Fitting a minibinder to Stage III sporulation protein AB

This site asks a binder to cover a greasy helix that turns highly charged at one end. Leucine, valine, methionine and isoleucine offer nonpolar surface to bury, while the nearby glutamates, lysines and arginine need water or polar partners. The site belongs to Stage III sporulation protein AB from Eubacterium, possibly represented here by a single domain. Every structure and outcome described was predicted by computer, and none was measured.

Target sequence: MYIKFIGAAFLIVAGCMSGKEISSNYLNRLRQLEEIKKTIIFICGEIKYNNSNLDYVFTKISKNSKEFIKEFLESVVKDLNGNTEREITDVWCENVEKEIKTKTSLEASDLNDLKDMGNLLGITDKDTQINNLNLYLEKIQLQIDKLEKEKDEKCRLYKTVATMFGLLIVITII

Starting binder sequence: SSMIEMMKEIVKAYKEIAKALIKEKRERFRESGSSEESFELLDALEKMSKAEAKEAEEILKKLEEIEKASQ

A model of the two together, with the target as the first chain:
């Protein structure tokens, strides 16, 4: 008898923690991808209309950015200014690992896509940079759309699992 | 994803534990003297528990299909 109640209590705790973590990570990832998309749109606009070099663009945008985006862009600028012989590609990829991977709920595929976009920032041709940024924007939009499609099902899952554990508690008490 | 597989295992374990708890409670109700209303409540809870577990399994199946379609 008591072994079954101990098992039920453990399952309740594990389920609640798993459901909460999955839901939180999912919603954070969706929000974080949207913030990245917005930031890349601003970068693309600055390059296209102001013919600005990347360290100026990153500095300008970071001033109006929040959370992990601000910290990431500031760190990229700092590393570029601290050693002028480092290529933007290496600085970008290193800072994706250092500032974005550690501070977000992004999956490995999201991080790799962001790094791949950064590999093309080393190209000084303005039209090529804009084309690559637009290709990344299309790719990230597809991922955002997929996550929006899963959003309703994940919310239903969390509600259903919580109800399951609520029922288990009621059965235990009566 | 590994989280979907974890949730599948949690739902599977839930079904076993709920089944065992309902069986134990049904025996306790018999031993303590019967109330028709108590057995009706337990039967309703059993039906609700099975329905919610089935719903969770269906949602997990849909999520797996969505994940595969993105690959």
């Amino acid at each position: 008898m008591y072994i079954k109640f101990i098992g039920a209590a453990f399952l309740i705790v594990a389920g609640c923690m798993s459901g909460k973590e999955i839901s939180s990570n999912y919603l954070n990832r969706l929000r974080q991808l949207e913030e990245i998309k917005k930031t890349i749109i601003f970068i693309c606009g600055e390059i296209k209309y102001n013919n600005s070099n990347l360290d100026y663009v990153f500095t300008k945008i970071s001033k109006n950015s929040k959370e992990f985006i601000k910290e990431f862009l500031e760190s990229v600028v700092k590393d570029l200014n601290g050693n002028t012989e480092r290529e933007i590609t290496d600085v970008w990829c290193e800072n994706v690992e250092k500032e974005i991977k550690t501070k977000t709920s992004l999956e490995a595929s999201d991080l790799n896509d962001l790094k791949d976009m950064g590999n093309l920032l080393g190209i000084t041709d303005k039209d090529t940079q804009i084309n690559n940024l637009n290709l990344y924007l299309e790719k990230i939009q597809l991922q955002i759309d997929k996550l929006e499609k899963e959003k309703d099902e994940k919310c239903r899952l969390y509600k259903t699992v919580a109800t399951m554990f609520g029922l288990l508690i009621v059965i235990t008490i009566i | 994803s590994s989280m979907i597989e974890m949730m599948k295992e949690i739902v599977k374990a839930y079904k076993e534990i709920a089944k065992a708890l309902i069986k134990e409670k049904r025996e306790r109700f018999r031993e303590s003297g019967s109330s028709e209303e108590s057995f009706e409540l337990l039967d309703a809870l059993e039906k609700m528990s099975k329905a919610e577990a089935k719903e969770a399994e269906e949602i997990l199946k849909k999520l797996e299909e969505i994940e595969k379609a993105s690959q």

The 71-residue binder laid two helices along the target's C-terminal helix. Below, binder residues are spelled out (methionine 7), and target residues take three-letter names (Leu157).

The first mutant changed glutamate 24 to aspartate, at a position on the binder's first helix with no steady target contact. It scored level with the starting design, which was kept. The aspartate found no partner either, so shortening this side chain probably mattered little.

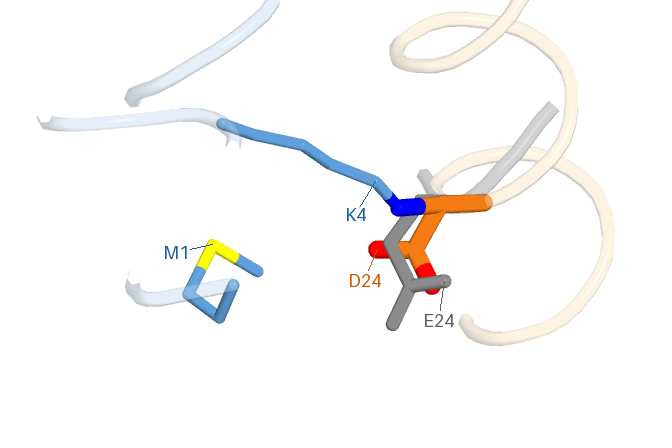
Glutamate 24 to aspartate, with the old side chain in gray, the new one in orange and the target's Met1 and Lys4 in blue. Each close-up shows one of several predicted models, with close polar atoms joined by dashes; the text goes by what most predictions agree on, which may be fewer bonds.

Three changes came together next: methionine 7 to phenylalanine, tyrosine 14 to phenylalanine and serine 38 to aspartate. The methionine had rested on the target's Leu157 and Val161, the tyrosine had touched Met164 and Leu168 and hydrogen-bonded to the Met164 backbone, and the serine had no steady partner. This mutant scored above the start and became the best design so far. Phenylalanine 7 added Tyr158 to its contacts, phenylalanine 14 kept the packing without the hydrogen bond, and aspartate 38, on the second helix, formed a salt bridge with Lys4. Broader nonpolar burial and the new charge pair could both have helped, but their shares cannot be separated.

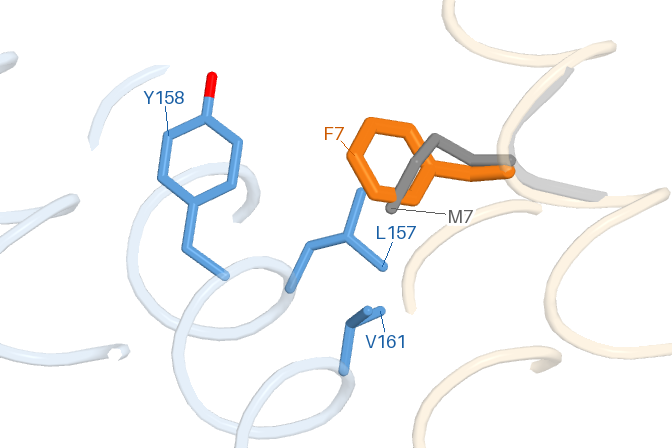
Methionine 7 to phenylalanine beside Leu157, Tyr158 and Val161, with the old binder laid onto the new pose.

The next mutant changed phenylalanine 14 to methionine, glutamate 55 to tyrosine and lysine 62 to alanine. Position 14 had covered Met164 and Leu168, while 55 and 62 had formed salt bridges with Arg156 and Glu153, respectively. It scored about even with the best design so far and was set aside. The methionine also reached Phe165, the tyrosine hydrogen-bonded to Arg156, and the alanine still touched Glu153. Both salt bridges seemed dispensable, at least with these replacements.

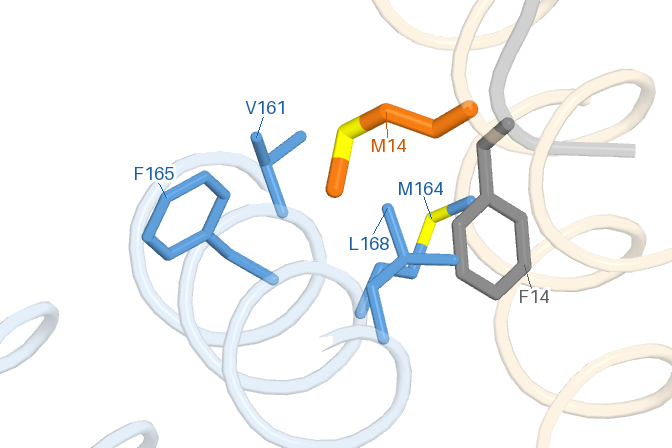
Phenylalanine 14 to methionine, shown with Val161, Met164, Phe165 and Leu168.

A single change, glutamate 52 to histidine, replaced a second-helix residue lying against Thr160, Thr163 and Leu167. The score hardly moved, and the glutamate stayed. Histidine kept all three contacts and added Met164, suggesting that this spot needed some packing but no negative charge.

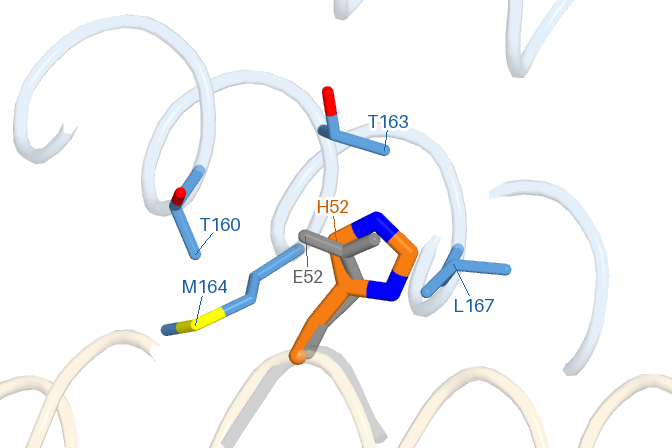
Glutamate 52 to histidine among Thr160, Thr163, Met164 and Leu167.

Glutamate 37 to isoleucine, glutamate 55 to leucine and lysine 62 to serine were then combined. The old residues had supplied a hydrogen bond to the Met1 backbone and the salt bridges to Arg156 and Glu153. The mutant scored far below the best design so far. It could not be placed reliably on the target, so there were no new contacts to interpret. Losing three polar interactions together may have been too much, particularly since leucine, unlike the earlier tyrosine, offers Arg156 no side-chain hydrogen bond.

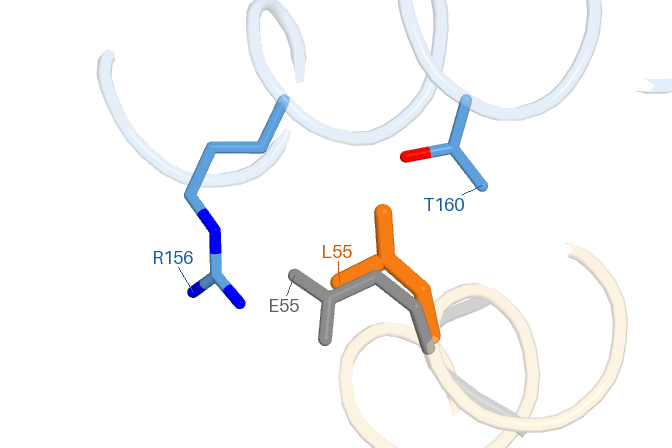
Glutamate 55 to leucine near Arg156 and Thr160, with the mutant laid onto the earlier design's pose.

Another mutant carried phenylalanine 14 to isoleucine, leucine 63 to tyrosine and isoleucine 66 to asparagine. The phenylalanine had lain on Met164 and Leu168, the leucine on Glu150, Glu153 and Lys154, and the isoleucine on Lys149. This combination scored below the best design so far. Isoleucine 14 kept the old contacts and added Phe165. Tyrosine 63 hydrogen-bonded to the target backbone but packed only on Lys154, and asparagine 66 merely grazed Glu153. Thinner packing at the charged end was a plausible cause.

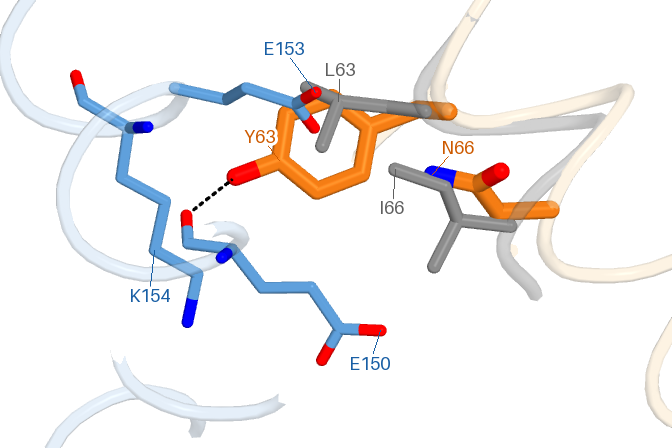
Leucine 63 to tyrosine and isoleucine 66 to asparagine beside Glu150, Glu153 and Lys154, with the old binder laid onto the new pose.

Next came phenylalanine 14 to glutamine, aspartate 38 to glutamate and isoleucine 66 to threonine, at positions touching Met164 and Leu168, Lys4, and Lys149, respectively. The score came in below that of the best design so far. All those contacts survived, and the glutamine added a hydrogen bond to the Val161 backbone, so the contacts did not explain the drop. Burying a polar amide in a greasy patch may have carried a cost.

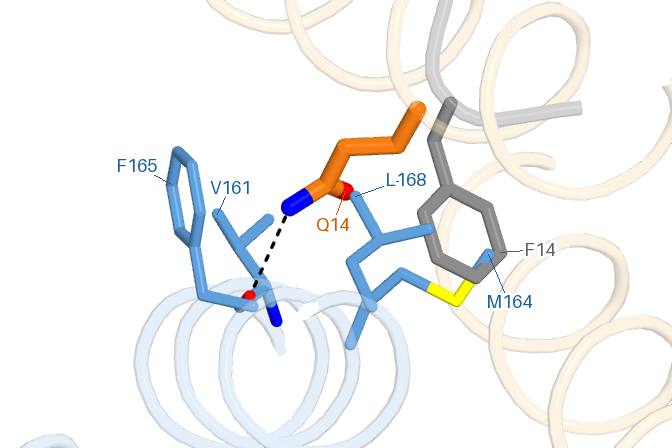
Phenylalanine 14 to glutamine, shown with Val161, Met164, Phe165 and Leu168.

Methionine 3 to glutamate was tried with leucine 45 to tyrosine and alanine 56 to glutamine. The methionine had leaned on Lys154, the leucine had covered Val170 and Ile171, and the alanine had only brushed Leu157, Thr160 and Met164. Together they scored below the best design so far. Glutamate 3 paired with Lys154 and hydrogen-bonded to Tyr158, and both larger residues packed more widely, but the binder's contacts with Lys4 and Phe5 disappeared. The added bulk may have pushed the second helix out of place.

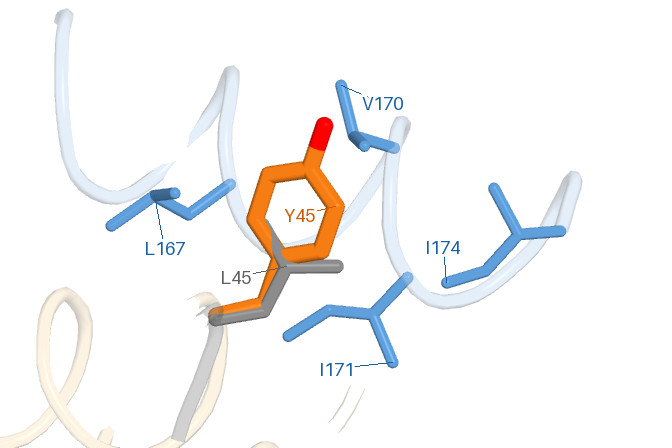
Leucine 45 to tyrosine beside Leu167, Val170, Ile171 and Ile174, with the old binder laid onto the new pose.

The following mutant changed lysine 25 to tryptophan, leucine 63 to threonine and isoleucine 66 to arginine. The lysine had lain along Ile171, Thr172 and Ile174, hydrogen-bonding to the Thr172 backbone, while the other two had covered the charged patch from Lys149 to Lys154. It scored below the best design so far. The tryptophan moved the hydrogen bond to Ile171 and lost Thr172, and the threonine scarcely reached Glu153. Arginine 66 formed salt bridges with Glu150 and Glu153, but such exposed pairs compete with water and apparently did not repay the lost packing.

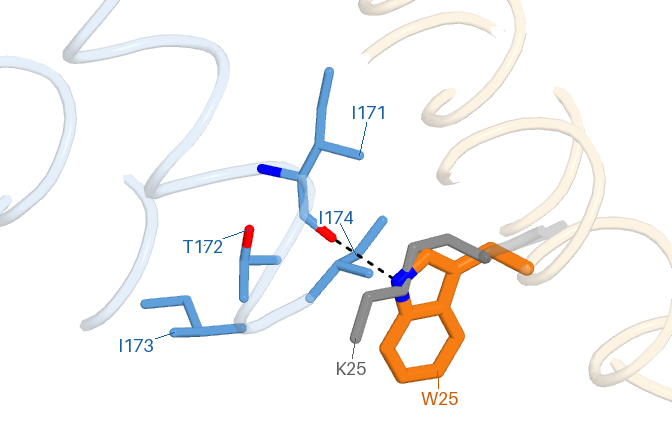
Lysine 25 to tryptophan near Ile171, Thr172, Ile173 and Ile174.

Leucine 63 to valine, made alone, altered the residue spanning Glu150, Glu153 and Lys154. This mutant scored below the best design so far. Valine touched only Glu153. Charged side chains have nonpolar stems, and leucine probably had the reach and shape to cover all three. That loss may also have contributed when tyrosine or threonine sat here.

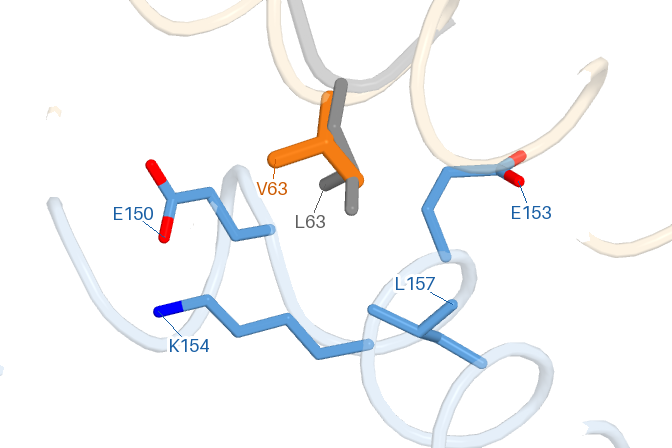
Leucine 63 to valine beside Glu150, Glu153, Lys154 and Leu157.

Phenylalanine 29 to isoleucine replaced the ring resting on Ile174, the target's terminal residue. The mutant scored much the same as the best design so far and was not kept. The isoleucine had no steady contact, and the salt bridge from aspartate 38 to Lys4 also vanished, so neither interaction appeared essential.

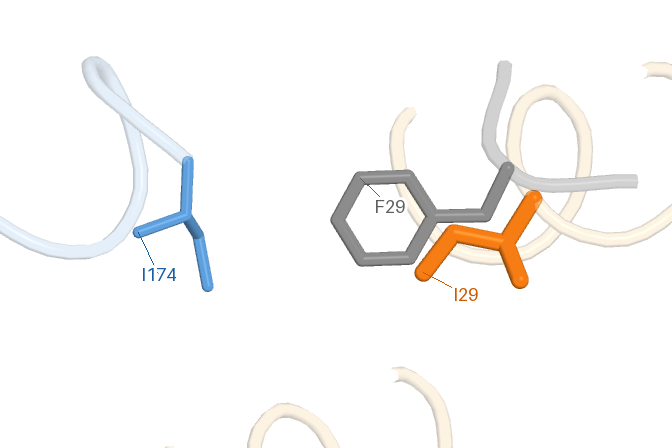
Phenylalanine 29 to isoleucine near Ile174.

Three second-helix residues were then shortened: glutamate 52 to aspartate, isoleucine 59 to valine and leucine 63 to threonine. The glutamate had touched Thr160, Thr163 and Leu167; the isoleucine Glu153, Arg156 and Leu157; and the leucine Glu150, Glu153 and Lys154. The result scored below the best design so far. The aspartate gave up Thr160 but hydrogen-bonded to the Met164 backbone, the valine kept its partners, and the threonine made only glancing contact. Given the earlier valine mutant, position 63 was the likeliest contributor.

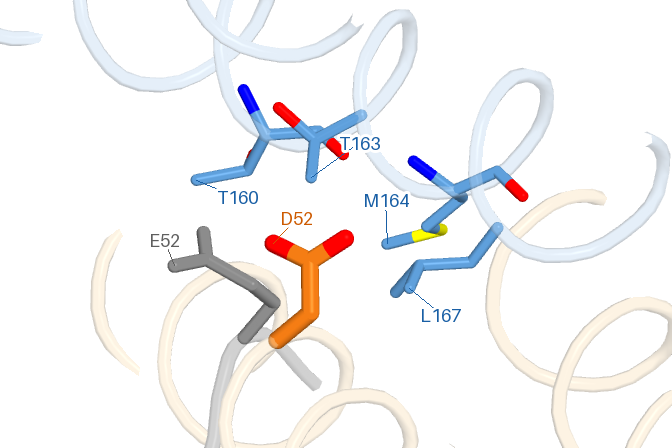
Glutamate 52 to aspartate among Thr160, Thr163, Met164 and Leu167.

Methionine 3 to glutamate returned on its own, again replacing a side chain that leaned on Lys154. It scored above the best design so far and took its place. The glutamate formed a salt bridge with Lys154 and a hydrogen bond with Tyr158. A carboxylate can satisfy both neighbors at once, which probably explains the gain. The earlier mutant containing this change had therefore likely suffered from tyrosine 45, glutamine 56 or both.

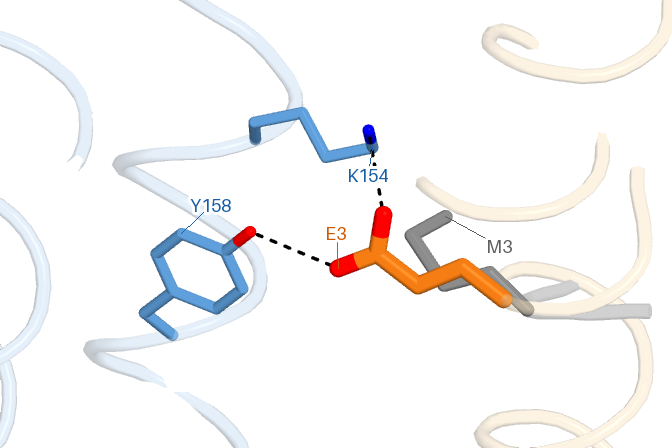
Methionine 3 to glutamate beside Lys154 and Tyr158.

On this new background, alanine 56 to lysine enlarged a residue in faint contact with Leu157, Thr160 and Met164. The score fell below that of the best design so far. The lysine found no steady partner, the binder shifted, and glutamate 52 lost Thr160 and Thr163. As the glutamine mutant had hinted, there was probably little room here for a long polar side chain.

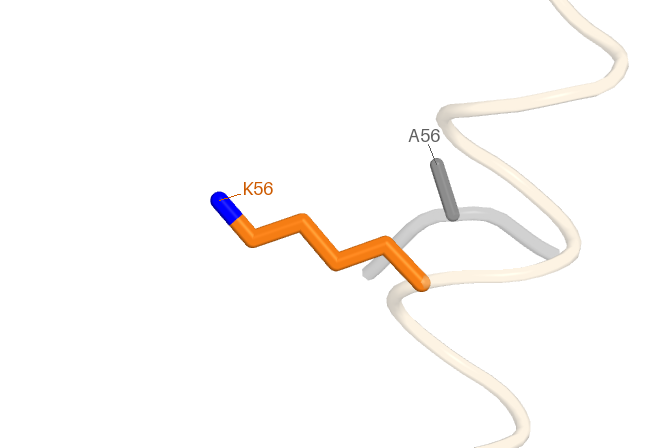
Alanine 56 to lysine, with the old binder laid onto the new pose and no target residue close enough to draw.

Phenylalanine 29 to isoleucine was then joined by isoleucine 59 to tryptophan and leucine 63 to methionine. These positions had covered, respectively, Ile174; Glu153, Arg156 and Leu157; and Glu150, Glu153 and Lys154. This mutant scored below the best design so far. Position 29 again lost contact, the tryptophan kept the same partners, and the methionine traded Glu150 for Leu157. Since the change at 29 had been neutral alone, a poorer fit at 59 or 63 seemed more likely.

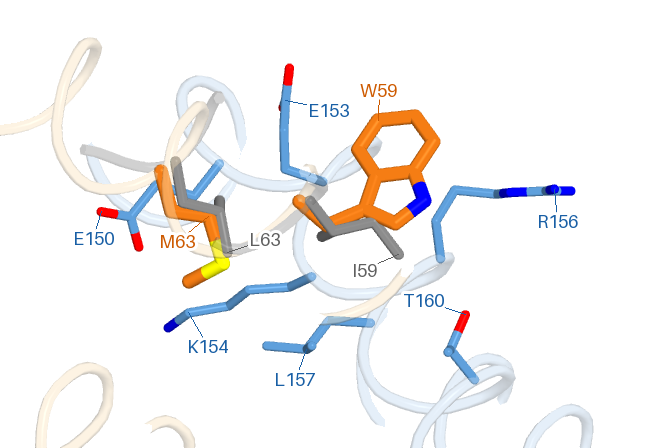
Isoleucine 59 to tryptophan and leucine 63 to methionine, shown with Glu150, Glu153, Lys154, Arg156, Leu157 and Thr160.

Another trio was isoleucine 22 to phenylalanine, leucine 45 to arginine and isoleucine 59 to leucine. Position 22 had touched Ile171, position 45 Val170 and Ile171, and position 59 Glu153, Arg156 and Leu157. It scored far below the best design so far. The phenylalanine kept Ile171, the leucine lost Glu153, and the arginine left both old partners for Ile174. Putting a charge on that greasy patch was a likely cause, though it was not tested alone.

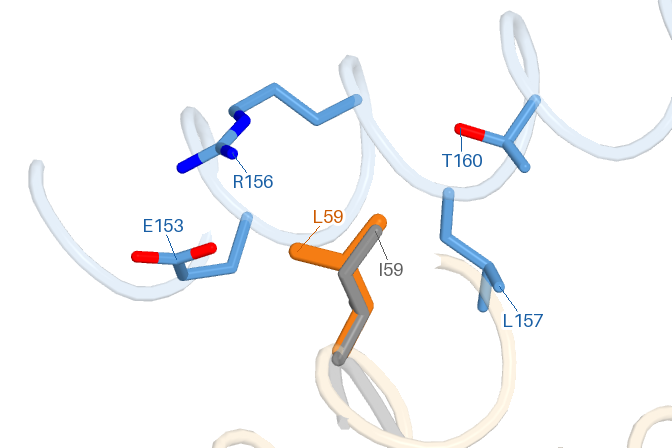
Isoleucine 59 to leucine near Glu153, Arg156, Leu157 and Thr160, with the old binder laid onto the new pose.

Leucine 45 to isoleucine reshaped the side chain covering Val170 and Ile171. It scored on a par with the best design so far, and the leucine was retained. Isoleucine held both contacts and added Leu167, although lysine 25 lost several of its own. A nonpolar residue of the same size apparently served about equally well.

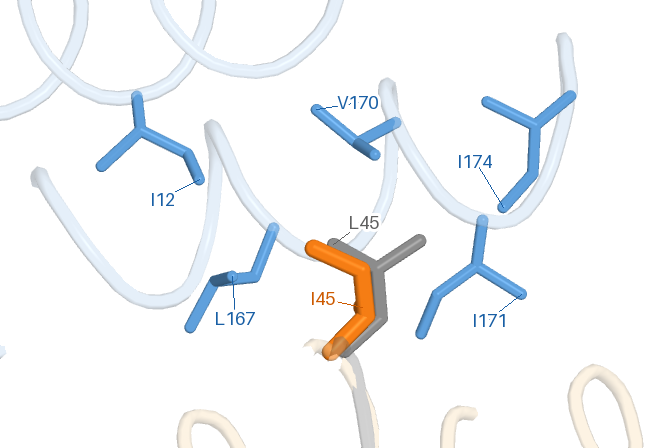
Leucine 45 to isoleucine among Ile12, Leu167, Val170, Ile171 and Ile174.

The best design overall carried methionine 3 to glutamate, methionine 7 to phenylalanine, tyrosine 14 to phenylalanine and serine 38 to aspartate. It scored far above the start, and its interface was predicted with confidence.

Final binder sequence: SSEIEMFKEIVKAFKEIAKALIKEKRERFRESGSSEEDFELLDALEKMSKAEAKEAEEILKKLEEIEKASQ

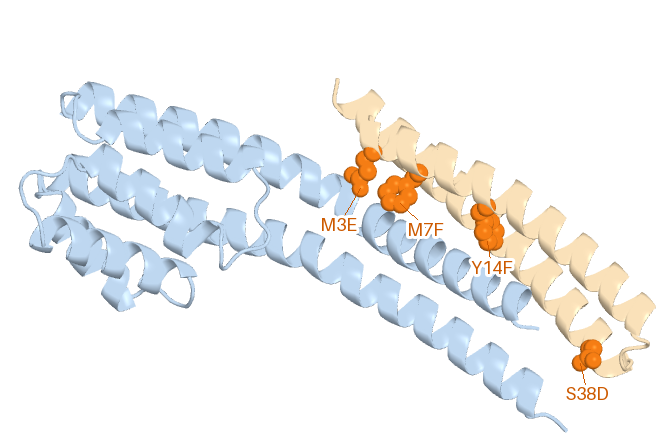
The final complex, with the target in pale blue, the binder in pale orange and side chains that differ from the start as orange spheres.

For this target, the predictions favored nonpolar cover along the greasy helix: phenylalanine 7 on Leu157, Tyr158 and Val161, phenylalanine or perhaps methionine 14 on Met164 and Leu168, and leucine or isoleucine 45 on Val170 and Ile171. At the charged end they favored leucine 63 across the side-chain stems, isoleucine 59 beside it, and glutamate 3 meeting Lys154 and Tyr158. Position 55 seemed to suit a hydrogen-bonding partner for Arg156, while positions 24, 29 and 52 tolerated the single changes tried.

The clearest things to avoid were shortening leucine 63 and replacing the small alanine 56 with a long polar residue. Mutants with several changes also argued, less directly, against a polar side chain at 14, a bulky or charged one at 45, and removing several polar contacts at once. Extra contacts improved the predicted binding only in some mutants, apparently when they suited their surroundings and left the existing packing intact.